A bacterial PIN domain-containing protein poses a problem of mixed chemistry. The site is a largely helical surface, flanked by loops, where hydrophobic side chains lie among acidic and basic ones. A binder has to cover the greasy parts without stranding the charges beside them.

Target sequence: MKQVFVDTSAWIALLNIDDIWHEKACQIRLKLLKQNYIFVTSQFILLEVGDALCSPLARQNTADFIKNLGNIKSTRVISIREDLLDLGLALYESRQDKDWGLTDCISFVIMQRENITEAFTTDKHFEQAGFIRLLT

Starting minibinder, 92 residues: MKLVKEVESFEELLEFLRENANVKEVVDEILEGVTSEEAVKIQEKKLKNSIKQGKDKASIQLKDSKGNYYYVKAVKNKKSGKIKVEVKEVED

Modelled complex:
């Protein structure tokens, strides 16, 4: 069974019809569903989604999305855990040569531990970390 | 497959979707597990609600009875009131 990690930029693209990536993100999501992928994300990512889509006009829809995402059969939401934060911070600290954010590093740790090689994201940092970036 | 159509109403949009996509279900993260007809009505309601809020466009993601997936974009011309619908089949 194939898995894809879904990053903040992909969720924003899917949720916001005015996003320049919206149509392409929807098409990629549908291709992956046709191929029976499981979409994996984390509560760390959902914090970023909530912050990004916090305007009064988007707020209720964003809250509904976050509350219901874990109930979707095709989607798995990894909970915030201190060990994931600790491991992400260790990666963050060790890569003095990179400008990777802490949330990215936590995501990379999750992907490594779950054996996920494909990232649904526009963020090139995932490619730099050795993953396949799908929203290009 | 790419189809472009202008419709006069949301009822006409539903009829167009049924005739051209043979809709089995609407692929929405919140709507998984409802019947295709119920899902289409829910998406129609979301489109109407978006227009009430001043938005002139919406998208719908569909799956037909043969397992084909479609991206549907609907854009309302505020002056004429007509809704332009574009349906794109997702290719392998």
């Amino acid at each position: 069974m194939k898995q894809v990690f879904v990053d903040t930029s992909a969720w924003i693209a899917l949720l916001n019809i005015d996003d320049i990536w919206h149509e392409k993100a929807c098409q990629i999501r549908l291709k992956l569903l046709k191929q029976n992928y499981i979409f994996v994300t984390s509560q760390f990512i959902l914090l970023e989604v909530g912050d990004a889509l916090c305007s009064p006009l988007a707020r209720q829809n964003t809250a509904d999305f976050i509350k219901n995402l874990g109930n979707i059969k095709s989607t798995r939401v990894i909970s915030i855990r201190e060990d994931l934060l600790d491991l992400g911070l260790a990666l963050y600290e060790s890569r003095q040569d990179k400008d990777w954010g802490l949330t990215d590093c936590i995501s990379f740790v999750i992907m490594q531990r779950e054996n996920i090689t494909e990232a649904f994201t526009t963020d090139k940092h995932f490619e730099q970390a050795g993953f396949i970036r799908l929203l290009t | 497959m790419k189809l472009v159509k202008e419709v006069e109403s949301f009822e006409e949009l539903l009829e167009f979707l049924r005739e051209n996509a043979n809709v089995k279900e609407v692929v929405d993260e919140i709507l998984e597990g409802v019947t295709s007809e119920e899902a289409v009505k829910i998406q129609e309601k979301k489109l109407k609600n978006s227009i009430k809020q001043g938005k002139d466009k919406a998208s719908i993601q569909l799956k037909d009875s043969k397992g084909n997936y479609y991206y549907v974009k609907a854009v309302k011309n505020k002056k004429s009131g007509k809704i332009k619908v574009e349906v794109k089949e997702v290719e392998d």

All structures and binding effects here are model predictions, and experiments might show otherwise. Each variant is built on and compared with the reference, the best design so far. Residues belong to the binder unless marked as the target's.

Would Asp28→Glu/Glu29→Thr/Glu32→Arg/Tyr69→Phe be worth keeping for binding purposes? Loop residues Asp28 and Glu29 only graze the target. Glu32 lies against target Ile72 and hydrogen-bonds to target Ser74, while Tyr69 covers target Leu30, Leu33 and Lys34.

Result: No, predicted binding declines, and the variant has no reliable docked position. The charge reversal at 32 or the lost hydroxyl at 69 could matter, but the four effects cannot be separated.

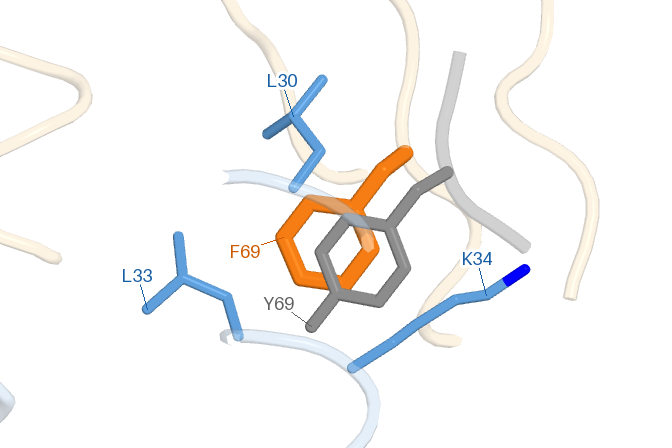
Tyr69→Phe beside target Leu30, Leu33 and Lys34, with the old side chain gray, the new one orange and target residues blue. Here and below, any dashes link polar atoms that lie close in one sampled model; the text counts only contacts that most of the models share.

What does Gln61→Asp do to affinity? From strand 4, Gln61 rests on target Cys26 and Leu30 and hydrogen-bonds to target Arg29.

Result: It sharply reduces predicted affinity, leaving the binding mode uncertain. An acid seems a natural partner for arginine, but aspartate is one carbon shorter and probably cannot both cover the hydrophobic pair and reach the charge.

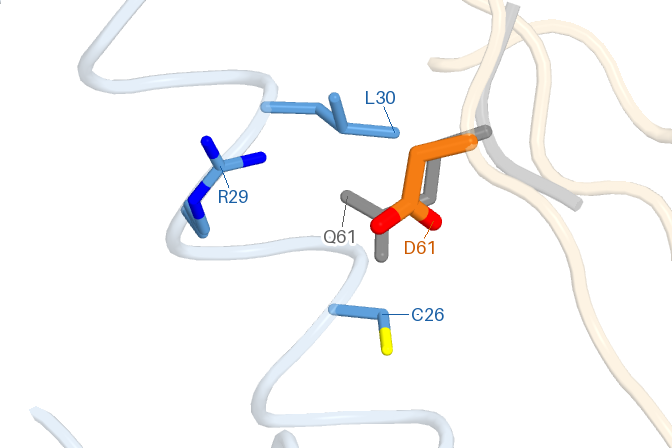
Gln61→Asp with target Cys26, Arg29 and Leu30.

Does Tyr71→Gln hurt or help binding? Tyr71, on strand 5, lies across target His22, Glu23 and Cys26.

Result: It hurts badly in the prediction, and no dependable complex emerges. Glutamine can still form hydrogen bonds, but it lacks the broad, flat ring that likely fits this stretch of helix.

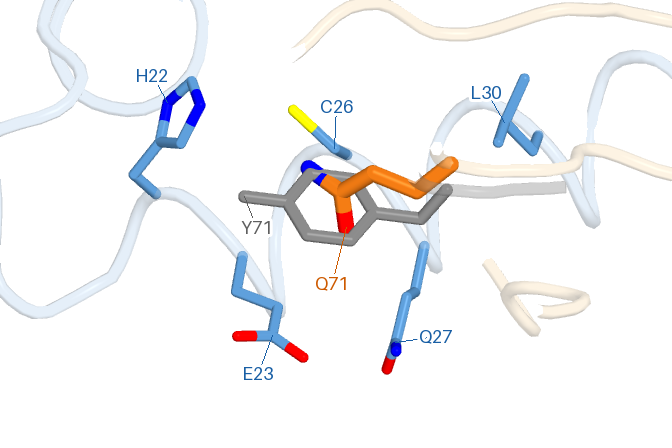
Tyr71→Gln overlaid on the reference pose, near target His22, Glu23 and Cys26.

Would Gly67→Trp/Tyr70→Ile/Tyr71→Asn/Lys88→Tyr outcompete the reference? Gly67 has no steady contact, and Tyr70 brushes target Leu30. Tyr71 covers target His22, Glu23 and Cys26, and Lys88 forms a salt bridge with that same glutamate.

Result: No, it is predicted to lose by a wide margin, with no trustworthy placement. Losing both the ring and the charge around target Glu23 is a plausible cause, though the other substitutions may contribute.

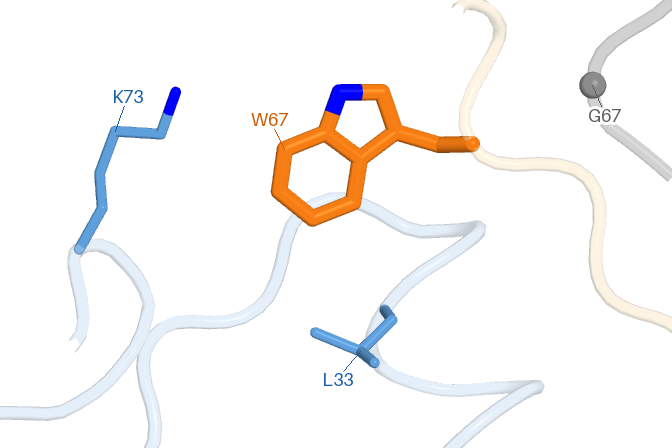
Gly67→Trp overlaid on the reference pose, with target Leu33 and Lys73.

After Gln61→Phe, does the binder attach better than before? The glutamine again starts out touching target Cys26, Leu30 and Arg29.

Result: No, it is predicted to attach far less well, and its position is unresolved. Phenylalanine could suit the two hydrophobic residues, but it is bulkier and cannot hydrogen-bond to the arginine. This spot seems to need a slim side chain with a polar tip.

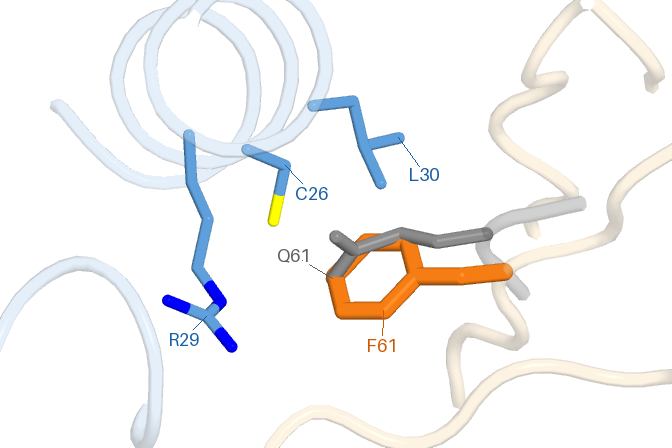
Gln61→Phe with target Cys26, Arg29 and Leu30.

Does Glu29→Asn/Tyr69→Glu/Glu91→Asp make the binder less effective? Glu29 lightly touches target Leu14, Arg29, Phe65 and Ile72, and Glu91 skims target Lys31. Tyr69 sits on target Leu30, Leu33 and Lys34.

Result: Yes, predicted binding is much weaker, without a credible pose. The likeliest culprit is Glu69, which would set a charge against two leucines, although it is not tested alone.

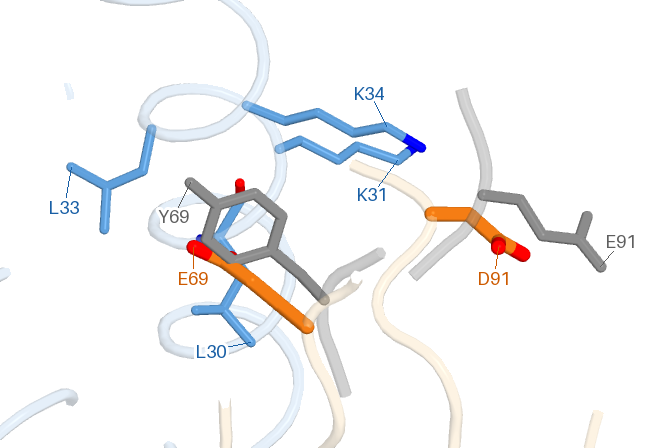
Tyr69→Glu/Glu91→Asp overlaid on the reference pose, near target Leu30, Lys31, Leu33 and Lys34.

If Val27→Ala/Glu32→Thr/Glu91→Arg were adopted, would binding benefit? Val27 leans on target Leu30 from a loop, Glu32 meets target Ile72 and Ser74, and Glu91 is just within reach of target Lys31.

Result: No, modelled binding declines, and the docking is unreliable. Alanine offers the leucine less surface, threonine shortens the reach at 32, and arginine brings positive charge near a lysine. Any of these could cost something.

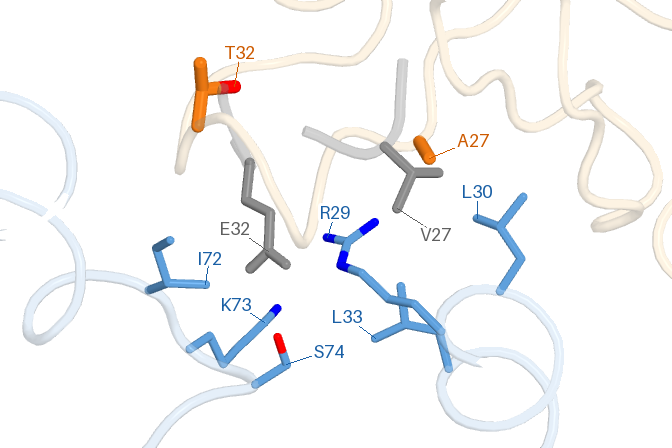
Val27→Ala/Glu32→Thr overlaid on the reference pose, near target Leu30, Ile72 and Ser74.

How does Tyr71→Arg affect affinity? The tyrosine ring spans target His22, Glu23 and Cys26.

Result: Predicted affinity falls steeply, and no clear binding mode remains. Arginine might in principle pair with the glutamate, yet it fares poorly, as glutamine does. Both results suggest that polar groups on a flexible chain cannot replace the ring.

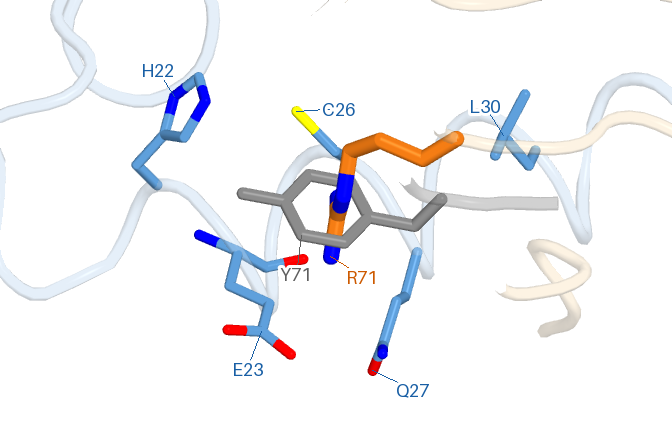
Tyr71→Arg overlaid on the reference pose, near target His22, Glu23 and Cys26.

Say whether Gln43→His/Val90→Leu/Asp92→Asn hurts or helps. Gln43, in helix 2, has no steady contact. In the terminal loop, Val90 touches target Leu30 and Lys31, and Asp92 pairs with target Lys34.

Result: It hurts greatly in the prediction, leaving the binder's placement in doubt. Asparagine cannot form the salt bridge and leucine needs more room, but neither can be blamed from this variant alone.

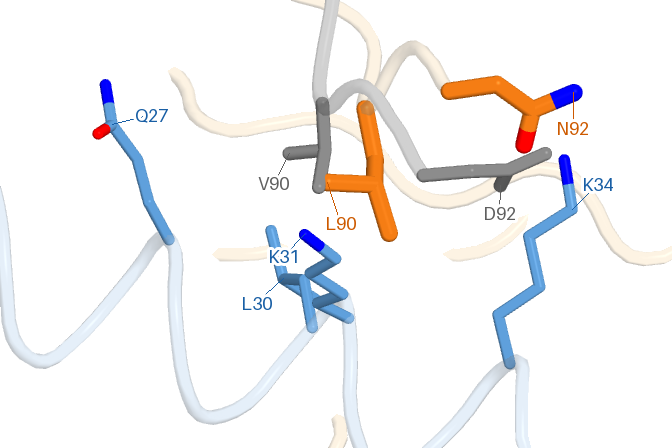
Val90→Leu/Asp92→Asn with target Leu30, Lys31 and Lys34.

Would the Val90→Glu variant beat the reference for the target? Valine lies against target Leu30 and Lys31.

Result: No, it is expected to lose heavily, and it finds no convincing pose. Nearby lysines make an acid look attractive, but this position probably serves to cover the leucine and the hydrocarbon stem of a lysine, a poor setting for a carboxylate.

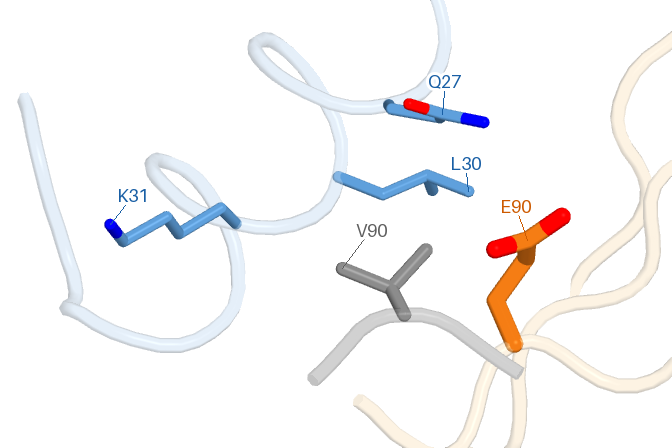
Val90→Glu with target Gln27, Leu30 and Lys31.

Does the binder attach better after Glu29→Lys/Lys57→Arg/Val90→Leu? Glu29 sits loosely near target Arg29. Lys57 rests on target Ile17 and forms a salt bridge with target Asp18, and Val90 contacts target Leu30 and Lys31.

Result: No, modelled attachment is far poorer, with no settled arrangement. Two substitutions are conservative, while Lys29 could be repelled by the target's arginine. That explanation is plausible but unproven.

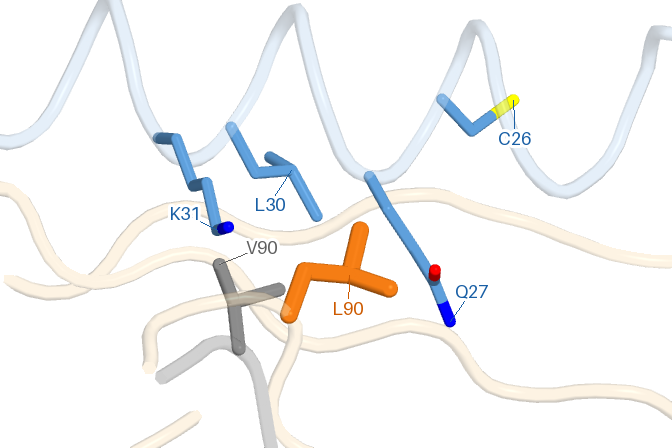
Val90→Leu overlaid on the reference pose, near target Leu30 and Lys31.

Does Lys57→Gly/Ser59→Ala/Gln61→Arg render the binder less effective? All three sit on strand 4. Lys57 engages target Ile17 and Asp18, Ser59 hydrogen-bonds to target His22, and Gln61 meets target Cys26, Arg29 and Leu30.

Result: Yes, it is predicted to bind much less effectively, and no firm pose is found. The strand gives up the groups behind a salt bridge and a hydrogen bond while pointing one arginine toward another, so several penalties probably add up.

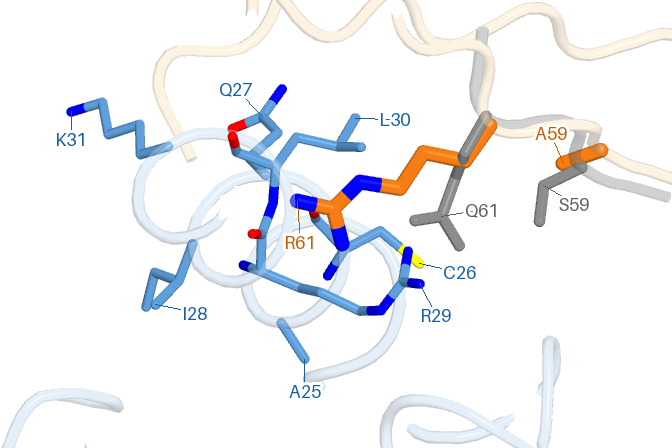
Ser59→Ala/Gln61→Arg overlaid on the reference pose, near target Cys26, Arg29 and Leu30.

Would Ile30→Gly/Lys41→Glu/Gln53→Glu be worth keeping? Ile30, on strand 3, presses against target Asn68. The other two lie in helix 2 without steady contacts.

Result: Yes, predicted binding improves, and this variant becomes the reference. Gly30 only brushes target Ile72 and neither new glutamate makes a steady contact, but neighboring Glu29 now settles against target Leu14, Arg29 and Phe65. Glycine may let the adjoining loop fit more closely, though the added negative charge could also be responsible.

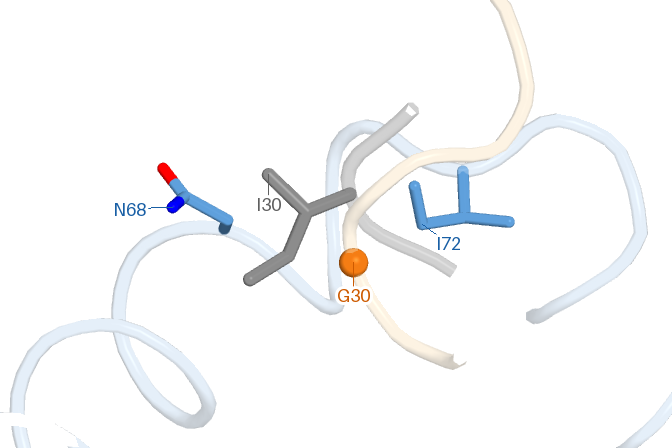
Ile30→Gly with target Asn68 and Ile72.

What does Lys45→Glu/Asn77→Asp/Val85→Ile/Val90→Leu do to affinity? Of these, only Val90 steadily touches the target, at its Leu30 and Lys31.

Result: It raises predicted affinity, and all four substitutions are carried forward. Leu90 keeps the valine's contacts and also reaches target Lys34, while the other three still make no steady contact. The pose shifts: Met1 meets target Gln27, Lys73 meets target Ile17, Tyr71 gains a hydrogen bond to target His22, and Glu29 loses its recent packing.

Leucine's reach may help, but it also appears in two losing variants, so credit stays with the combination.

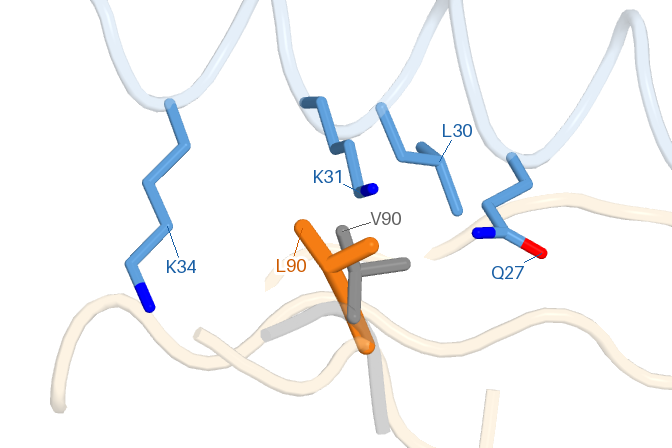
Val90→Leu with target Leu30, Lys31 and Lys34.

Does Lys57→Ile/Tyr71→Leu/Leu90→Glu help or hurt? Lys57 contacts target Ile17 and Asp18, Tyr71 covers target His22, Glu23 and Cys26, and Leu90 spans target Leu30, Lys31 and Lys34.

Result: It hurts predicted binding severely. Ile57 still touches the isoleucine but loses the salt bridge, Leu71 lets go of the histidine, and Glu90 retains only target Lys31. The pose moves, and Lys73 leaves target Ile17. Thinner contacts at all three positions likely explain the drop, in keeping with the single substitutions at 71 and 90.

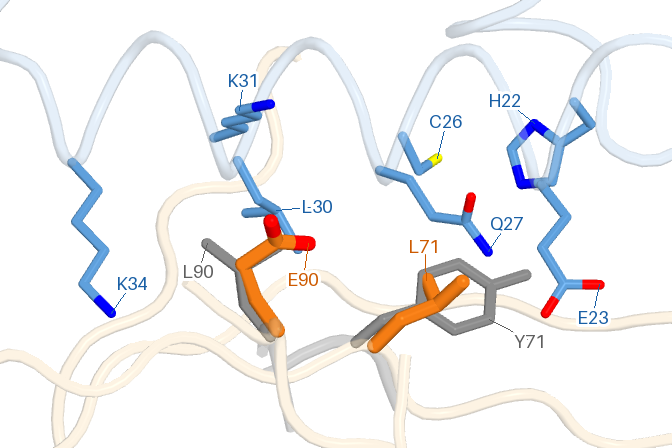
Tyr71→Leu/Leu90→Glu with target His22, Glu23, Cys26, Leu30, Lys31 and Lys34.

Would Asp92→Asn outcompete the reference? This terminal aspartate forms a salt bridge with target Lys34.

Result: Plausibly not; the two are evenly matched in the prediction, and Asp92 stays. Asparagine hydrogen-bonds to the same lysine, so a neutral polar partner appears sufficient. This hints that Asn92 was not the main problem in its earlier combination, though the background differs.

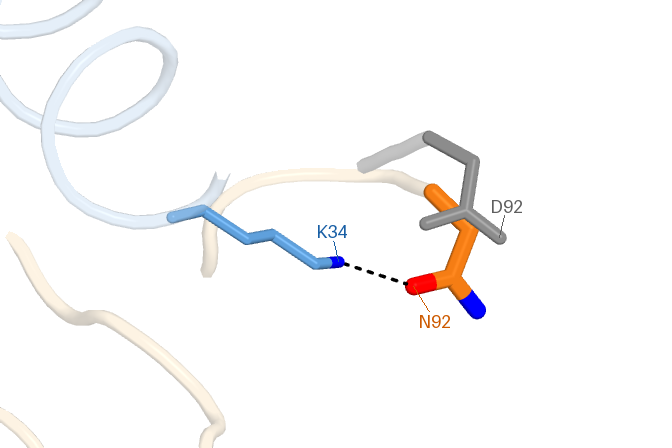
Asp92→Asn with target Lys34.

After Met1→Pro/Glu32→Gln/Asp92→Glu, does the binder attach more firmly? Met1 lies on target Gln27. In this reference, Glu32 forms a salt bridge with target Lys73, and Asp92 forms one with target Lys34.

Result: No, predicted attachment is much weaker. Pro1 keeps the glutamine contact, but Gln32 and Glu92 hardly reach their lysines. Since Asn92 is tolerated, the cost may come from loosening both lysine contacts together, though an effect of proline cannot be excluded.

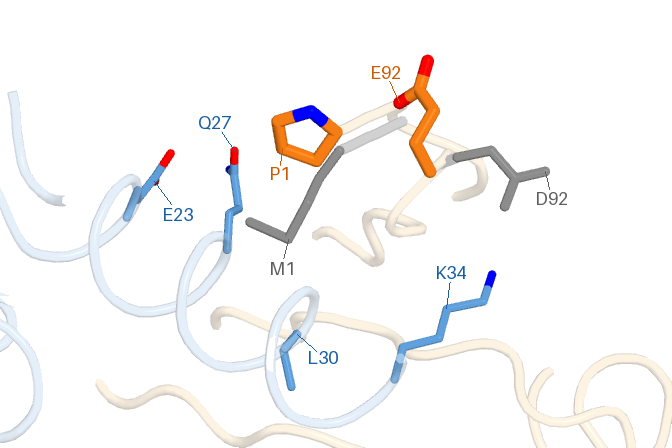
Met1→Pro/Asp92→Glu with target Glu23, Gln27, Leu30 and Lys34.

Does Ser65→Asp make the binder less effective? Ser65 sits in a loop with no steady target contact.

Result: No, it is predicted to bind far more effectively and becomes the reference. Asp65 has no steady contact either, so direct interactions do not explain the gain. It might stabilize the turn or attract the target's basic residues from a distance.

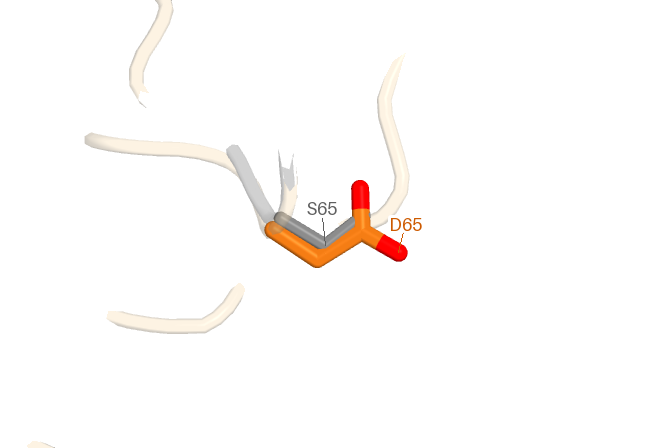
Ser65→Asp, with no target residue close enough to be drawn.

If Gln61→Glu were adopted, would it be worth keeping? Gln61 still covers target Cys26 and Leu30 and hydrogen-bonds to target Arg29.

Result: Not especially; predicted binding barely changes, and Gln61 is retained. Glutamate preserves the packing and turns the hydrogen bond into a salt bridge. Set beside aspartate and phenylalanine in the starting design, this suggests that length and a compatible polar tip matter more than charge.

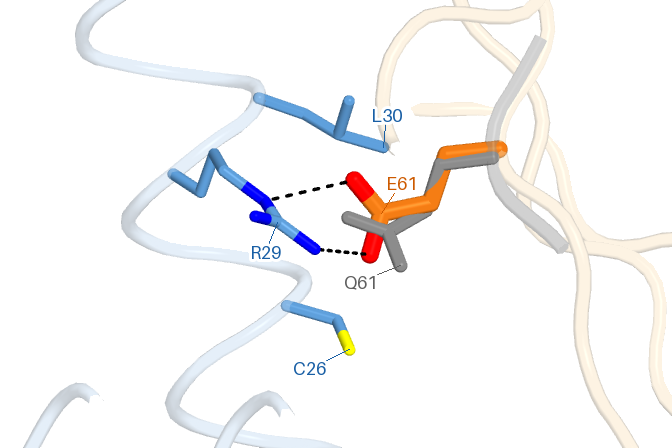
Gln61→Glu with target Cys26, Arg29 and Leu30.

The best design overall carries Ile30→Gly/Lys41→Glu/Lys45→Glu/Gln53→Glu/Ser65→Asp/Asn77→Asp/Val85→Ile/Val90→Leu. It is predicted to bind far better than the start, through a confidently modelled interface in which Glu53 now also touches target Leu57.

Final sequence: MKLVKEVESFEELLEFLRENANVKEVVDEGLEGVTSEEAVEIQEEKLKNSIKEGKDKASIQLKDDKGNYYYVKAVKDKKSGKIKIEVKELED

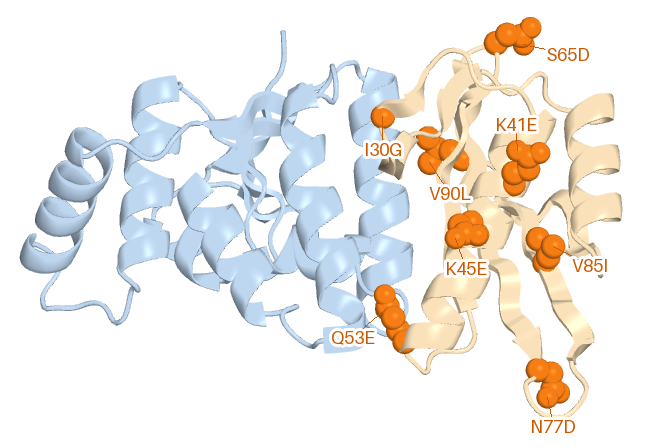
The final complex, with the target pale blue, the binder pale orange and side chains that differ from the start as orange spheres.

The predictions favor a binder that covers the target helix running from His22 to Lys34. The best-supported needs are the tyrosine ring at binder position 71, a glutamine-length polar side chain at 61 facing target Arg29, and a hydrophobic residue at 90. Tyr69 and Val27 complete the cover over target Leu30, although neither is tested alone.

Around this core, the modelled interface pairs Lys57 with target Asp18, Ser59 with target His22, Lys88 with target Glu23, and Glu32 with target Lys73. Either Asp or Asn at 92 serves target Lys34. Every predicted gain adds acidic residues outside the core, most clearly Asp65, though the mechanism is uncertain. The predictions argue against glutamine or arginine at 71, a short acid or bulky ring at 61, and an acid at 90, however inviting the nearby charges look.